# Swapping residues in an antibody against a DUF4258 protein

A phenylalanine on a loop was the landmark of this site, with three heavy-chain side chains gathered around it. Nearby ran a charged stretch of arginine, lysine and aspartates. The target was a DUF4258 domain-containing protein from Candidatus Gottesmanbacteria, and the binder was an antibody Fv. All structures and outcomes here were computed, so every verdict on binding is a prediction rather than a measurement.

Target sequence: MMKIRYTKHAALEKLAILEQHNFVVTRRQIREIIFRPDHQEPGKHPFQFIASKQVDERHILRVVYRKDDDIIIVITFYPAEIGRYY

Starting antibody: VH: EVQLLESGGGVVQPGGSLRLSCAASGFTLSKINMNWVRQAPGRGLEWVSAISGGLDYSYYADSVKGRFTISRDNSKNTLYLQMNSLRAEDTAVYYCAKLASASFSRGRLDYEDYWGQGTLVTVSS VL: DIVMTQSPLSLPVTPGEPASISCRSSQSLVDSNGVTRLDWYLQKPGQSPQLLIYLASNRASGVPDRFSGSGSGTDFTLKISRVEAEDVGVYYCMQDFLLPITFGQGTRLEIK

Computed backbone of the complex, before any changes:
């Protein structure tokens, strides 16, 4: 089973900030986006990827992660409007 | 025990082709970011190519782009480097390697690398 | 491309004395999470390279504590507090912050 780790920014700051603004993002949802994205593209850094999936009628959630062997490291994530990136 | 064994090196004329193989044991190759790194005789290390674990996204140094193709066969747990249009400057020992990256070990994050012994490619007329 | 520049390229050392190797990158290697993407490898005579220091300052498993790494942004140092005969080889810094992955030219450490 692939293990998922979060950076301190992603775990402690990003999840809390988005929940504070009534945009609830769960670790289960992030896992689903990474493994079953609507769209995935490489990031600019080695072995970095951006997985995107629609999460409501107007938004996608984009998850930036680095894949190191059998570990996925979630670097950050952010919502965006449908159509902005693909 | 992790082992990486390169093969397929040899002497070839400019413009020729070779396919290098890297047989892995002790881990599942398809889940690991793998690299080819070369070293010309008496020279330093040069990264050549990489393939991402699980996603099969491939990366190439500009000097080999369009001529070399990295791939793997998951059923054989083997990494390949197809080298076409070889030039004299491609003469080197070629290593397959897992470069330093995070690995989960005994409930915690560790950093590990693995290298094969290298295989010599000589391109000469 | 990020250019990695090492100095010196040749480093003769008397056994028991300290050694210091410099590596400079053409741009910062610090990622958005504050992690420095700089590793050191050692290639002993007749062997494949092996990891020595990862993420600027962390010793790889089995590496003696006489080896230490330090540095910030673009300037990095590998130090050996007391050189031993087994430390002979070529030391490379490497960055994996941006593609292509690049190595320094290598520093050949020799016993004089």
């Amino acid at each position: 089973m692939m293990k998922i780790r979060y950076t301190k920014h992603a775990a402690l700051e990003k999840l809390a900030i988005l929940e504070q603004h009534n945009f609830v993002v769960t670790r289960r949802q992030i896992r689903e986006i990474i493994f079953r994205p609507d769209h995935q593209e490489p990031g600019k850094h080695p072995f970095q990827f951006i997985a995107s999936k629609q999460v409501d009628e107007r938004h996608i959630l984009r998850v930036v992660y680095r894949k190191d062997d059998d570990i996925i490291i979630v670097i950050t994530f952010y919502p965006a409007e449908i159509g902005r990136y693909y | 025990e992790v082992q990486l064994l390169e093969s397929g090196g040899g002497v070839v004329q400019p413009g020729g082709s070779l396919r290098l193989s890297c047989a892995a044991s002790g881990f599942t190759l398809s889940k690991i970011n793998m690299n080819w790194v070369r070293q010309a005789p008496g020279r330093g290390l040069e990264w050549v190519s990489a393939i991402s674990g699980g996603l099969d996204y491939s990366y190439y140094a500009d000097s080999v782009k369009g001529r070399f193709t990295i791939s793997r066969d998951n059923s054989k747990n083997t990494l390949y480097l197809q080298m076409n249009s070889l030039r004299a400057e491609d003469t080197a020992v070629y290593y397959c390697a897992k470069l330093a990256s995070a690995s989960f070990s005994r409930g915690r994050l560790d950093y590990e690398d693995y290298w094969g012994q290298g295989t010599l490619v000589t391109v000469s007329s | 491309d990020i250019v990695m520049t090492q100095s010196p390229l040749s480093l003769p050392v008397t056994p028991g004395e300290p050694a210091s190797i410099s590596c400079r990158s053409s741009q910062s290697l610090v990622d958005s999470n504050g992690v420095t993407r700089l590793d050191w490898y050692l290639q002993k005579p007749g062997q494949s390279p092996q990891l020595l220091i990862y993420l600027a300052s962390n010793r790889a498993s089995g590496v003696p504590d006489r080896f230490s790494g330090s540095g910030s942004g673009t300037d990095f140092t590998l130090k050996i507090s007391r050189v031993e005969a087994e430390d002979v080889g070529v030391y490379y810094c490497m960055q994996d912050f941006l593609l292509p992955i690049t190595f320094g030219q290598g520093t050949r450490l020799e016993i004089k």

Numbering runs sequentially along each chain. Antibody residues are labelled heavy-chain or light-chain, and unlabelled residues are the target's. Each trial was built on and compared with the reference, the best design up to that point.

## Trial 1: heavy-chain A50 to W, light-chain N33 to H

The swaps were A to W at heavy-chain position 50, which lay against F47, and N to H at light-chain position 33, which touched T7. Binding was evaluated for the pair, which hurt it badly in the prediction. No reliable pose emerged. Tryptophan may have been too large for the space beside F47.

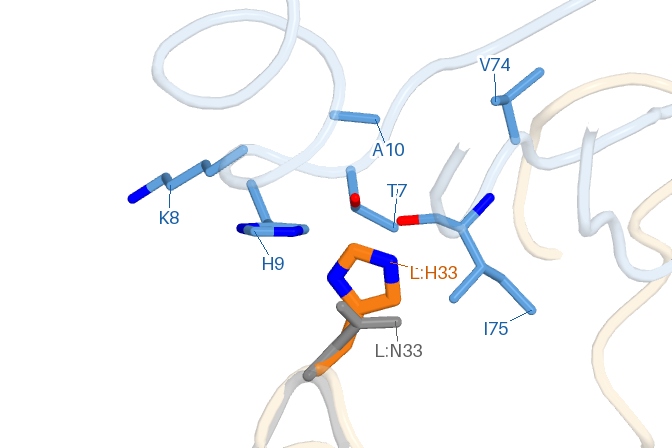
Light-chain N33 to H, overlaid on the earlier pose near T7 and H9, with the old side chain gray, the new one orange and target residues blue. Throughout, dashed lines are the polar contacts of just the one model drawn; the discussion ignores those that don't recur across predictions.

## Trial 2: heavy-chain I32 to M, light-chain N33 to E

Next came I to M at heavy-chain position 32, against D69, and N to E at light-chain position 33, against T7. Applied together, they were predicted to benefit binding, and the variant became the reference. Both contacts survived, and the glutamate took over a salt bridge to R66 from light-chain D96. It may have been the better-placed partner, though the methionine could also have contributed.

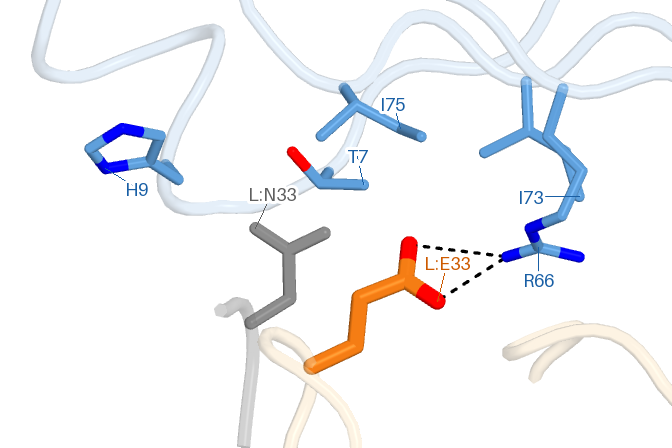
Light-chain N33 to E, with T7 and R66.

## Trial 3: heavy-chain Y59 to P, S101 to K; light-chain F97 to Y, L98 to D

The heavy chain took Y to P at position 59, against F47, and S to K at 101, which grazed D68 and D69. The light chain took F to Y at 97 and L to D at 98, both against H45. On a quick pass, modelled binding seemed much worse. The complex could not be placed reliably, perhaps because proline and aspartate made poor substitutes for two packing side chains.

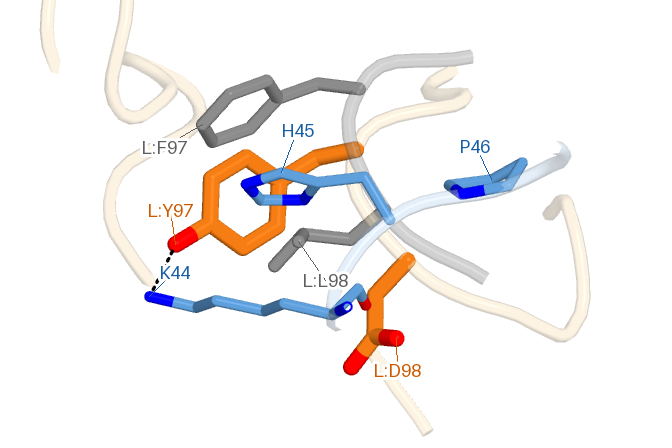
Light-chain F97 to Y and L98 to D, with K44, H45 and P46.

## Trial 4: heavy-chain F104 to W, R106 to L; light-chain R37 to S, D96 to G

Heavy-chain swaps were F to W at position 104, against R5 and I73, and R to L at 106, which brushed R5. Light-chain swaps were R to S at 37, near the like-charged R66, and D to G at 96, which grazed P46. When evaluated, the set hurt predicted binding. Without a dependable pose, no single swap could be blamed.

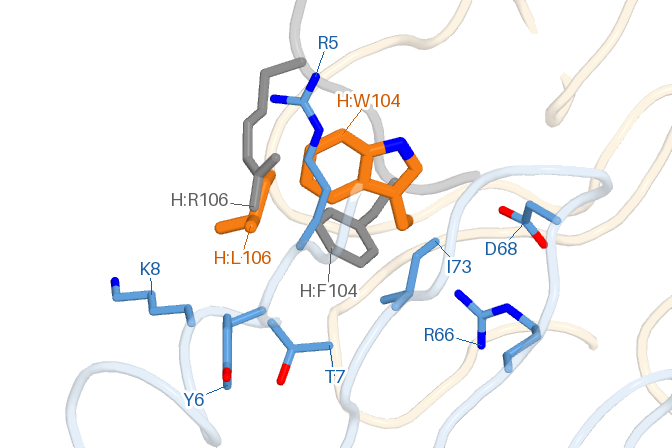
Heavy-chain F104 to W and R106 to L, with R5, T7 and I73.

## Trial 5: heavy-chain K31 to L, A102 to R

The heavy chain received K to L at position 31, against D70, and A to R at 102, which skimmed R66 and D68. These swaps were predicted to be beneficial and entered the reference. The leucine added a backbone-to-backbone hydrogen bond with D70, while the arginine only grazed D68. Heavy-chain S103 and R106 gained hydrogen bonds to R66 and the D68 backbone, suggesting that the loops had settled more closely.

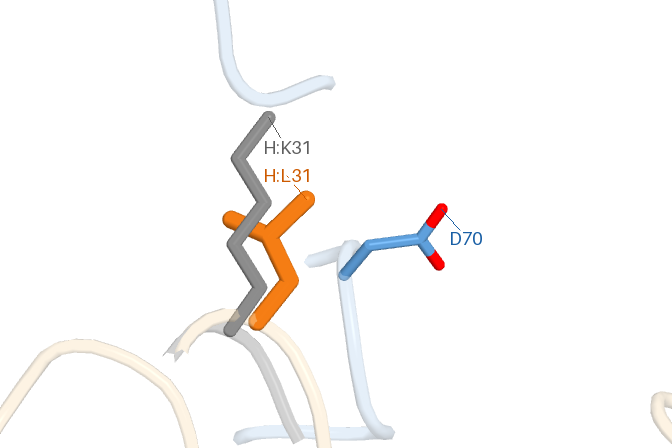
Heavy-chain K31 to L, with D70.

## Trial 6: heavy-chain L31 to V, Y57 to M

This trial paired L to V at heavy-chain position 31, bonded to the D70 backbone, with Y to M at 57, against P42 and F49. At a glance, the pair seemed to hurt computed binding. Both positions kept their partners, but neighbouring heavy-chain residues lost contacts with R66, K67 and D70. The smaller side chains may have supported the loops less well.

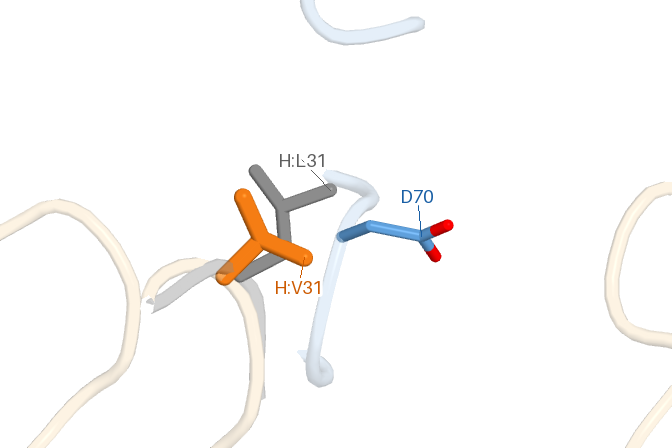
Heavy-chain L31 to V, with D70.

## Trial 7: heavy-chain N33 to V, S103 to Y

The asparagine in N to V at heavy-chain position 33 had touched F47 and hydrogen-bonded to the K67 backbone and D69. The serine in S to Y at 103 had bonded to R66. Evaluation showed a large predicted loss of binding, with no trustworthy pose. Valine has no side-chain group for hydrogen bonding, and tyrosine may have crowded its site.

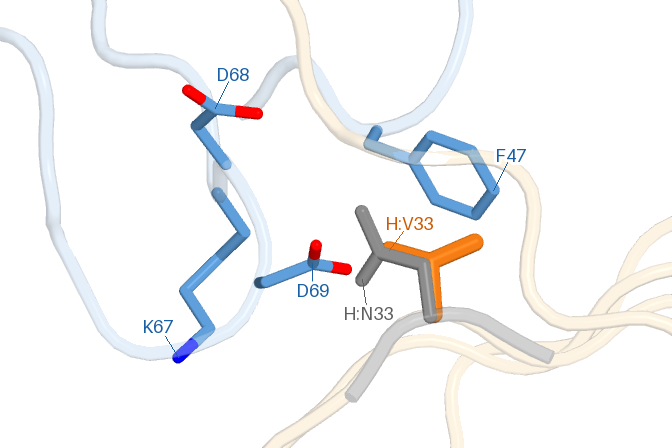
Heavy-chain N33 to V, overlaid on the earlier pose by F47, K67 and D69.

## Trial 8: heavy-chain S52 to A, L55 to I, Y111 to P; light-chain L99 to A

Heavy-chain swaps were S to A at position 52, against F47; L to I at 55, against F49 and K67; and Y to P at 111, which grazed D69. The light chain took L to A at 99, against P46. The combination was predicted to be beneficial and became the reference.

Heavy-chain A52 now met both phenylalanines and heavy-chain I55 kept F49, while the proline and the light-chain alanine made little or no contact. Heavy-chain Y59 reached P46. A snugger nonpolar fit was plausible, but no swap was isolated.

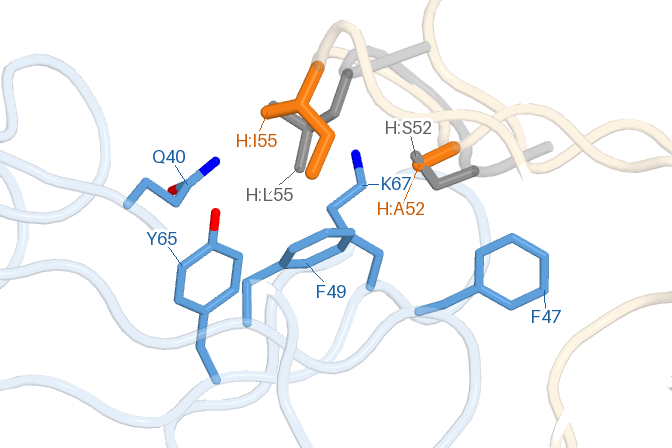
Heavy-chain L55 to I and S52 to A, with F47, F49 and K67.

## Trial 9: heavy-chain N33 to F, Y57 to F

Here the heavy chain took N to F at position 33, which held F47 and the K67 backbone, and Y to F at 57, against P42 and F49. A quick look suggested far weaker modelled binding. The pose was uncertain. Putting a bulky ring in place of a small hydrogen-bonding amide seemed the likelier cause.

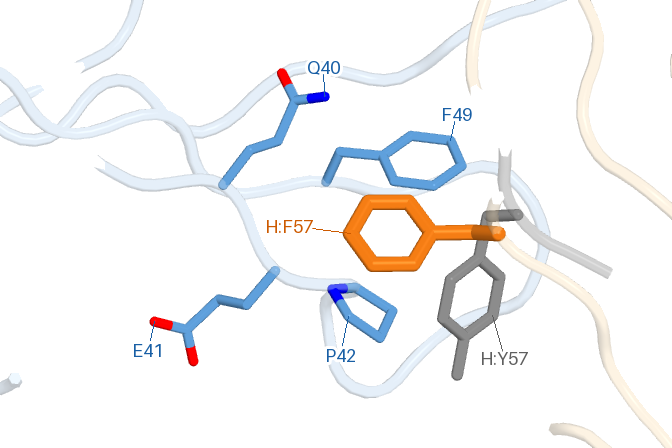
Heavy-chain Y57 to F, with P42 and F49.

## Trial 10: heavy-chain S105 to N, light-chain F97 to Y

The swaps were S to N at heavy-chain position 105, against I73, and F to Y at light-chain position 97, against H45. Binding was evaluated, and the prediction neither clearly rose nor fell, so the reference stayed. Both contacts persisted and the tyrosine added a hydrogen bond to K44, while heavy-chain L31 lost touch with M2. The tyrosine alone was therefore unlikely to explain trial 3.

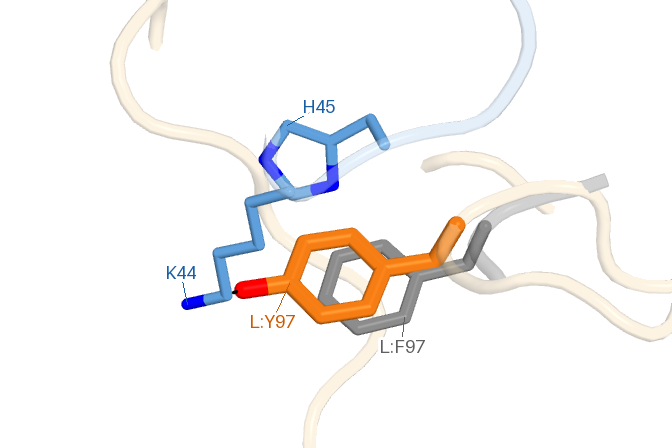
Light-chain F97 to Y, with K44 and H45.

## Trial 11: heavy-chain N33 to L, Y57 to F, R106 to I; light-chain F97 to R

The heavy chain took N to L at position 33, by F47 and K67; Y to F at 57, by P42 and F49; and R to I at 106, which formed salt bridges with D69 and D70. The light chain took F to R at 97, by H45. Together they were predicted to be highly detrimental. No firm pose remained, and losing the asparagine's hydrogen bond was one possible cause among several.

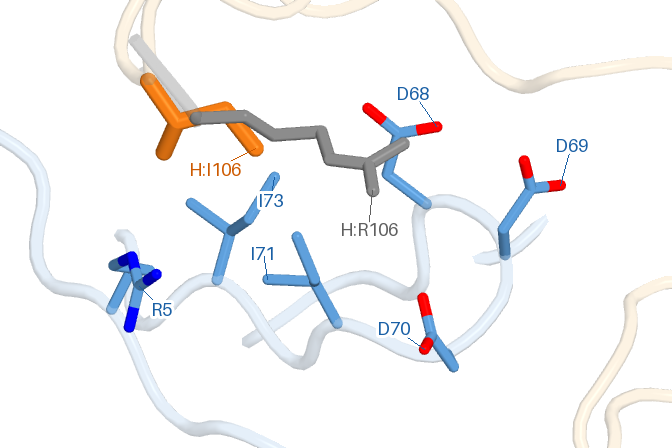
Heavy-chain R106 to I, with R5, D69 and D70.

## Trial 12: heavy-chain N33 to F, light-chain E33 to Q

N to F at heavy-chain position 33, by F47 and K67, was joined by E to Q at light-chain position 33, the salt-bridge partner of R66. On a quick pass, predicted binding seemed badly hurt. The pose was again unreliable. The swap shared with trial 9 cast suspicion on the phenylalanine, although glutamine also removed a charge.

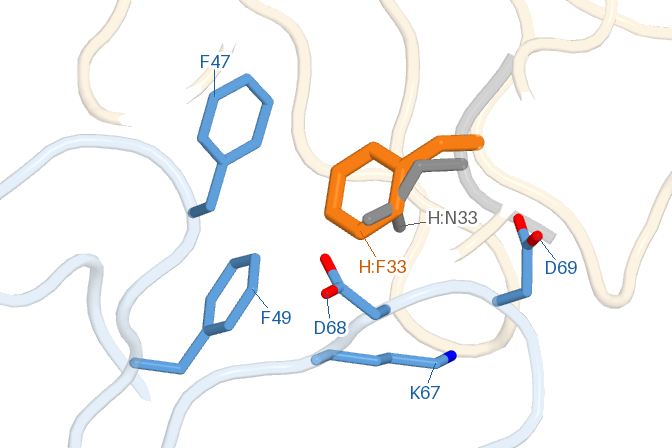
Heavy-chain N33 to F, with F47 and K67.

## Trial 13: heavy-chain Y59 to L, R106 to D

The tyrosine in Y to L at heavy-chain position 59 had packed against P46 and F47 and bonded to the F47 backbone. The arginine in R to D at 106 had paired with D69 and D70. Once evaluated, the swaps hurt computed binding. Leucine kept the packing without the hydrogen bond, and aspartate merely grazed R5. Either loss could have mattered.

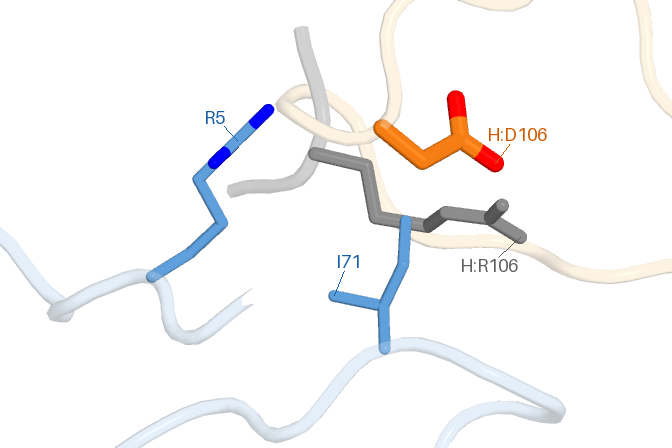
Heavy-chain R106 to D, with R5 and I71, the old binder overlaid on the new pose.

## Trial 14: heavy-chain N33 to D, G53 to I, I55 to F, Y59 to R

The heavy chain took N to D at position 33 and G to I at 53, both hydrogen-bonded to K67, plus I to F at 55, against F49, and Y to R at 59, against P46 and F47. The set was predicted to be severely detrimental and gave no credible pose. Aspartate cannot donate the hydrogen bond that asparagine can, and the added bulk may have clashed.

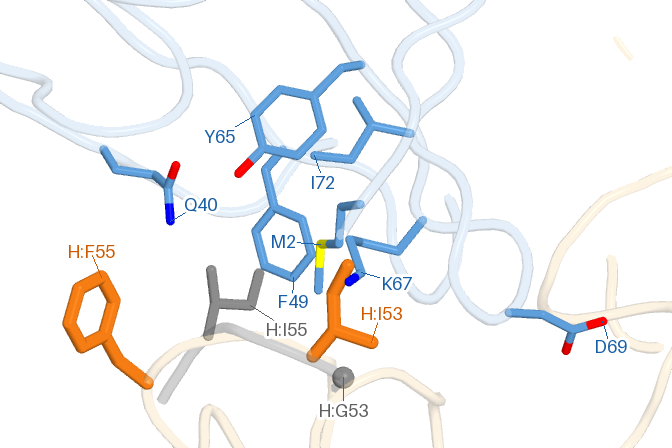
Heavy-chain I55 to F and G53 to I, overlaid on the earlier pose by F49, Y65 and K67.

## Trial 15: heavy-chain Y57 to V, light-chain D96 to E

Y to V at heavy-chain position 57, against P42 and F49, accompanied D to E at light-chain position 96, which brushed P46. At first glance, modelled binding seemed far worse. Valine kept F49 but lost P42, while glutamate still only brushed P46. Together with trial 6, this suggested that the site preferred the tyrosine's broad ring.

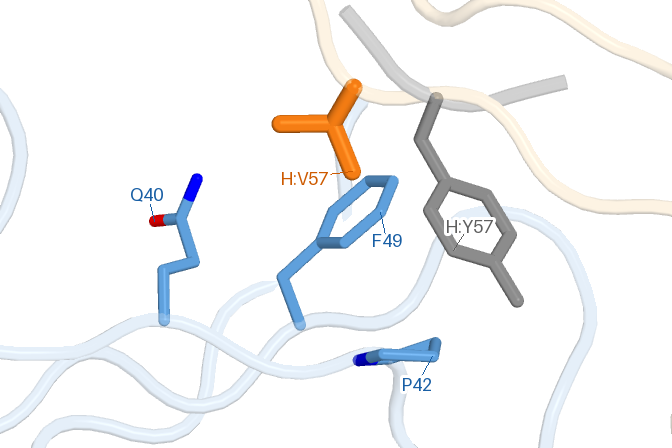
Heavy-chain Y57 to V, with P42 and F49.

## Trial 16: heavy-chain Y59 to R, S103 to P, R106 to Q; light-chain F97 to I

Heavy-chain swaps were Y to R at position 59, against P46 and F47; S to P at 103, bonded to R66 and D68; and R to Q at 106, paired with D69 and D70. The light chain took F to I at 97, against H45. Evaluation predicted that they hurt binding.

The new arginine bonded to the G43 and H45 backbones but gave up the ring's packing. Proline lost both hydrogen bonds, glutamine made no lasting contact, and isoleucine kept only a backbone bond to H45. These losses probably added up.

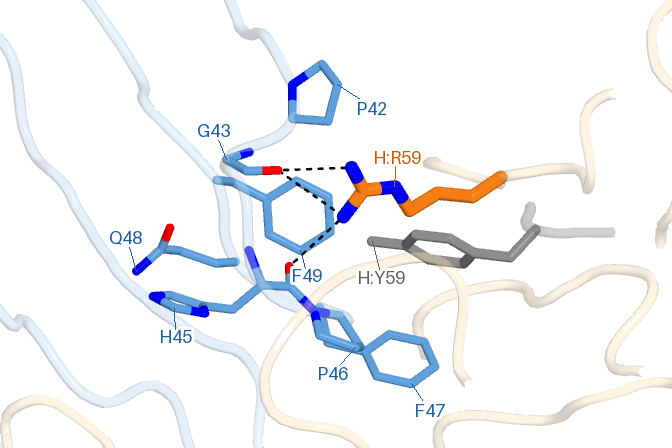
Heavy-chain Y59 to R, with G43, H45, P46 and F47.

## Trial 17: heavy-chain N33 to Q, Y57 to H

The heavy chain received N to Q at position 33, by F47 and K67, and Y to H at 57, by P42 and F49. The pair was predicted to be strongly detrimental, and no convincing pose formed. Glutamine's amide may have reached too far, though histidine also changed a sensitive contact.

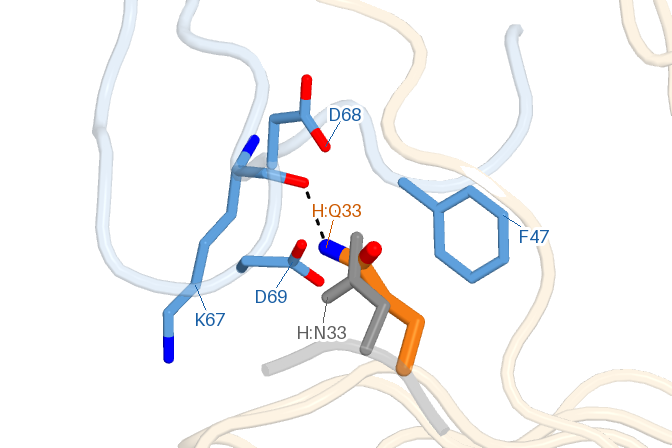
Heavy-chain N33 to Q, with F47 and K67.

## Trial 18: heavy-chain R106 to D, R108 to E

R to D at heavy-chain position 106, paired with D69 and D70, came with R to E at 108, which had no stable contact. A quick pass suggested that they helped predicted binding, and both were kept. The aspartate had no steady partner, but the glutamate formed a salt bridge with R5. A more acidic loop may have suited that arginine. The same aspartate had appeared in trial 13, hinting that the setback there came from losing heavy-chain Y59.

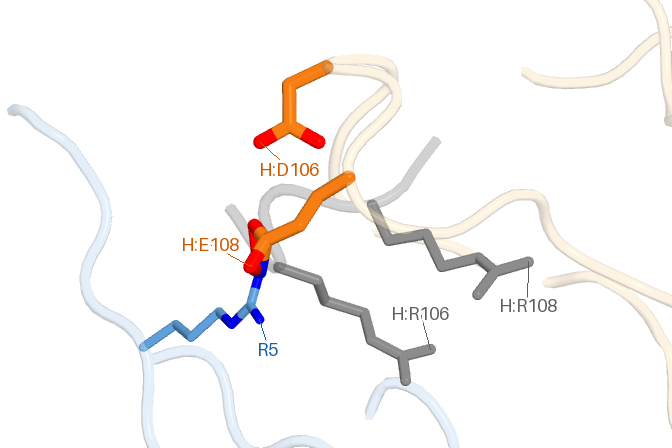
Heavy-chain R106 to D and R108 to E, with R5, the old binder overlaid on the new pose.

## The resulting design

The best design carried the swaps from trials 2, 5, 8 and 18. It was predicted to bind far better than the starting antibody, with a confidently modelled interface.

Final antibody: VH: EVQLLESGGGVVQPGGSLRLSCAASGFTLSLMNMNWVRQAPGRGLEWVSAIAGGIDYSYYADSVKGRFTISRDNSKNTLYLQMNSLRAEDTAVYYCAKLASRSFSDGELDPEDYWGQGTLVTVSS VL: DIVMTQSPLSLPVTPGEPASISCRSSQSLVDSEGVTRLDWYLQKPGQSPQLLIYLASNRASGVPDRFSGSGSGTDFTLKISRVEAEDVGVYYCMQDFLAPITFGQGTRLEIK

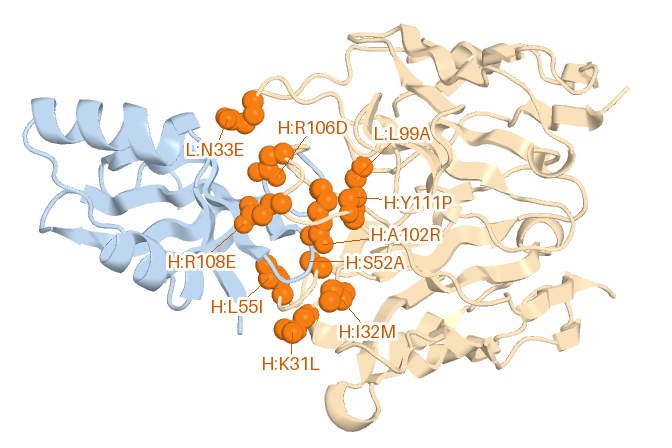
The final complex, target pale blue and binder pale orange, with side chains that differ from the start as orange spheres.

## What this target wanted

The predictions favored nonpolar cover for P42, P46, F47 and F49, with small residues at heavy-chain positions 50 and 52, isoleucine at 55 and tyrosines at 57 and 59. They also favored keeping heavy-chain N33 on the K67 backbone. Every variant that replaced it fared far worse, although each carried other swaps too.

Charged patches suited local partners. In the final model, heavy-chain K98 and R102 paired with D69, heavy-chain S103 bonded to D68, and heavy-chain E108 paired with R5. Heavy-chain L31 and M32 lay against D70, heavy-chain F104 covered T7 and I73, and light-chain F97 met H45, where tyrosine also appeared acceptable. Light-chain E33 still touched T7, but its salt bridge to R66 had not persisted.

The predictions argued against adding bulk near F47, trading away the two heavy-chain tyrosines, or assuming that an extra hydrogen bond would improve binding.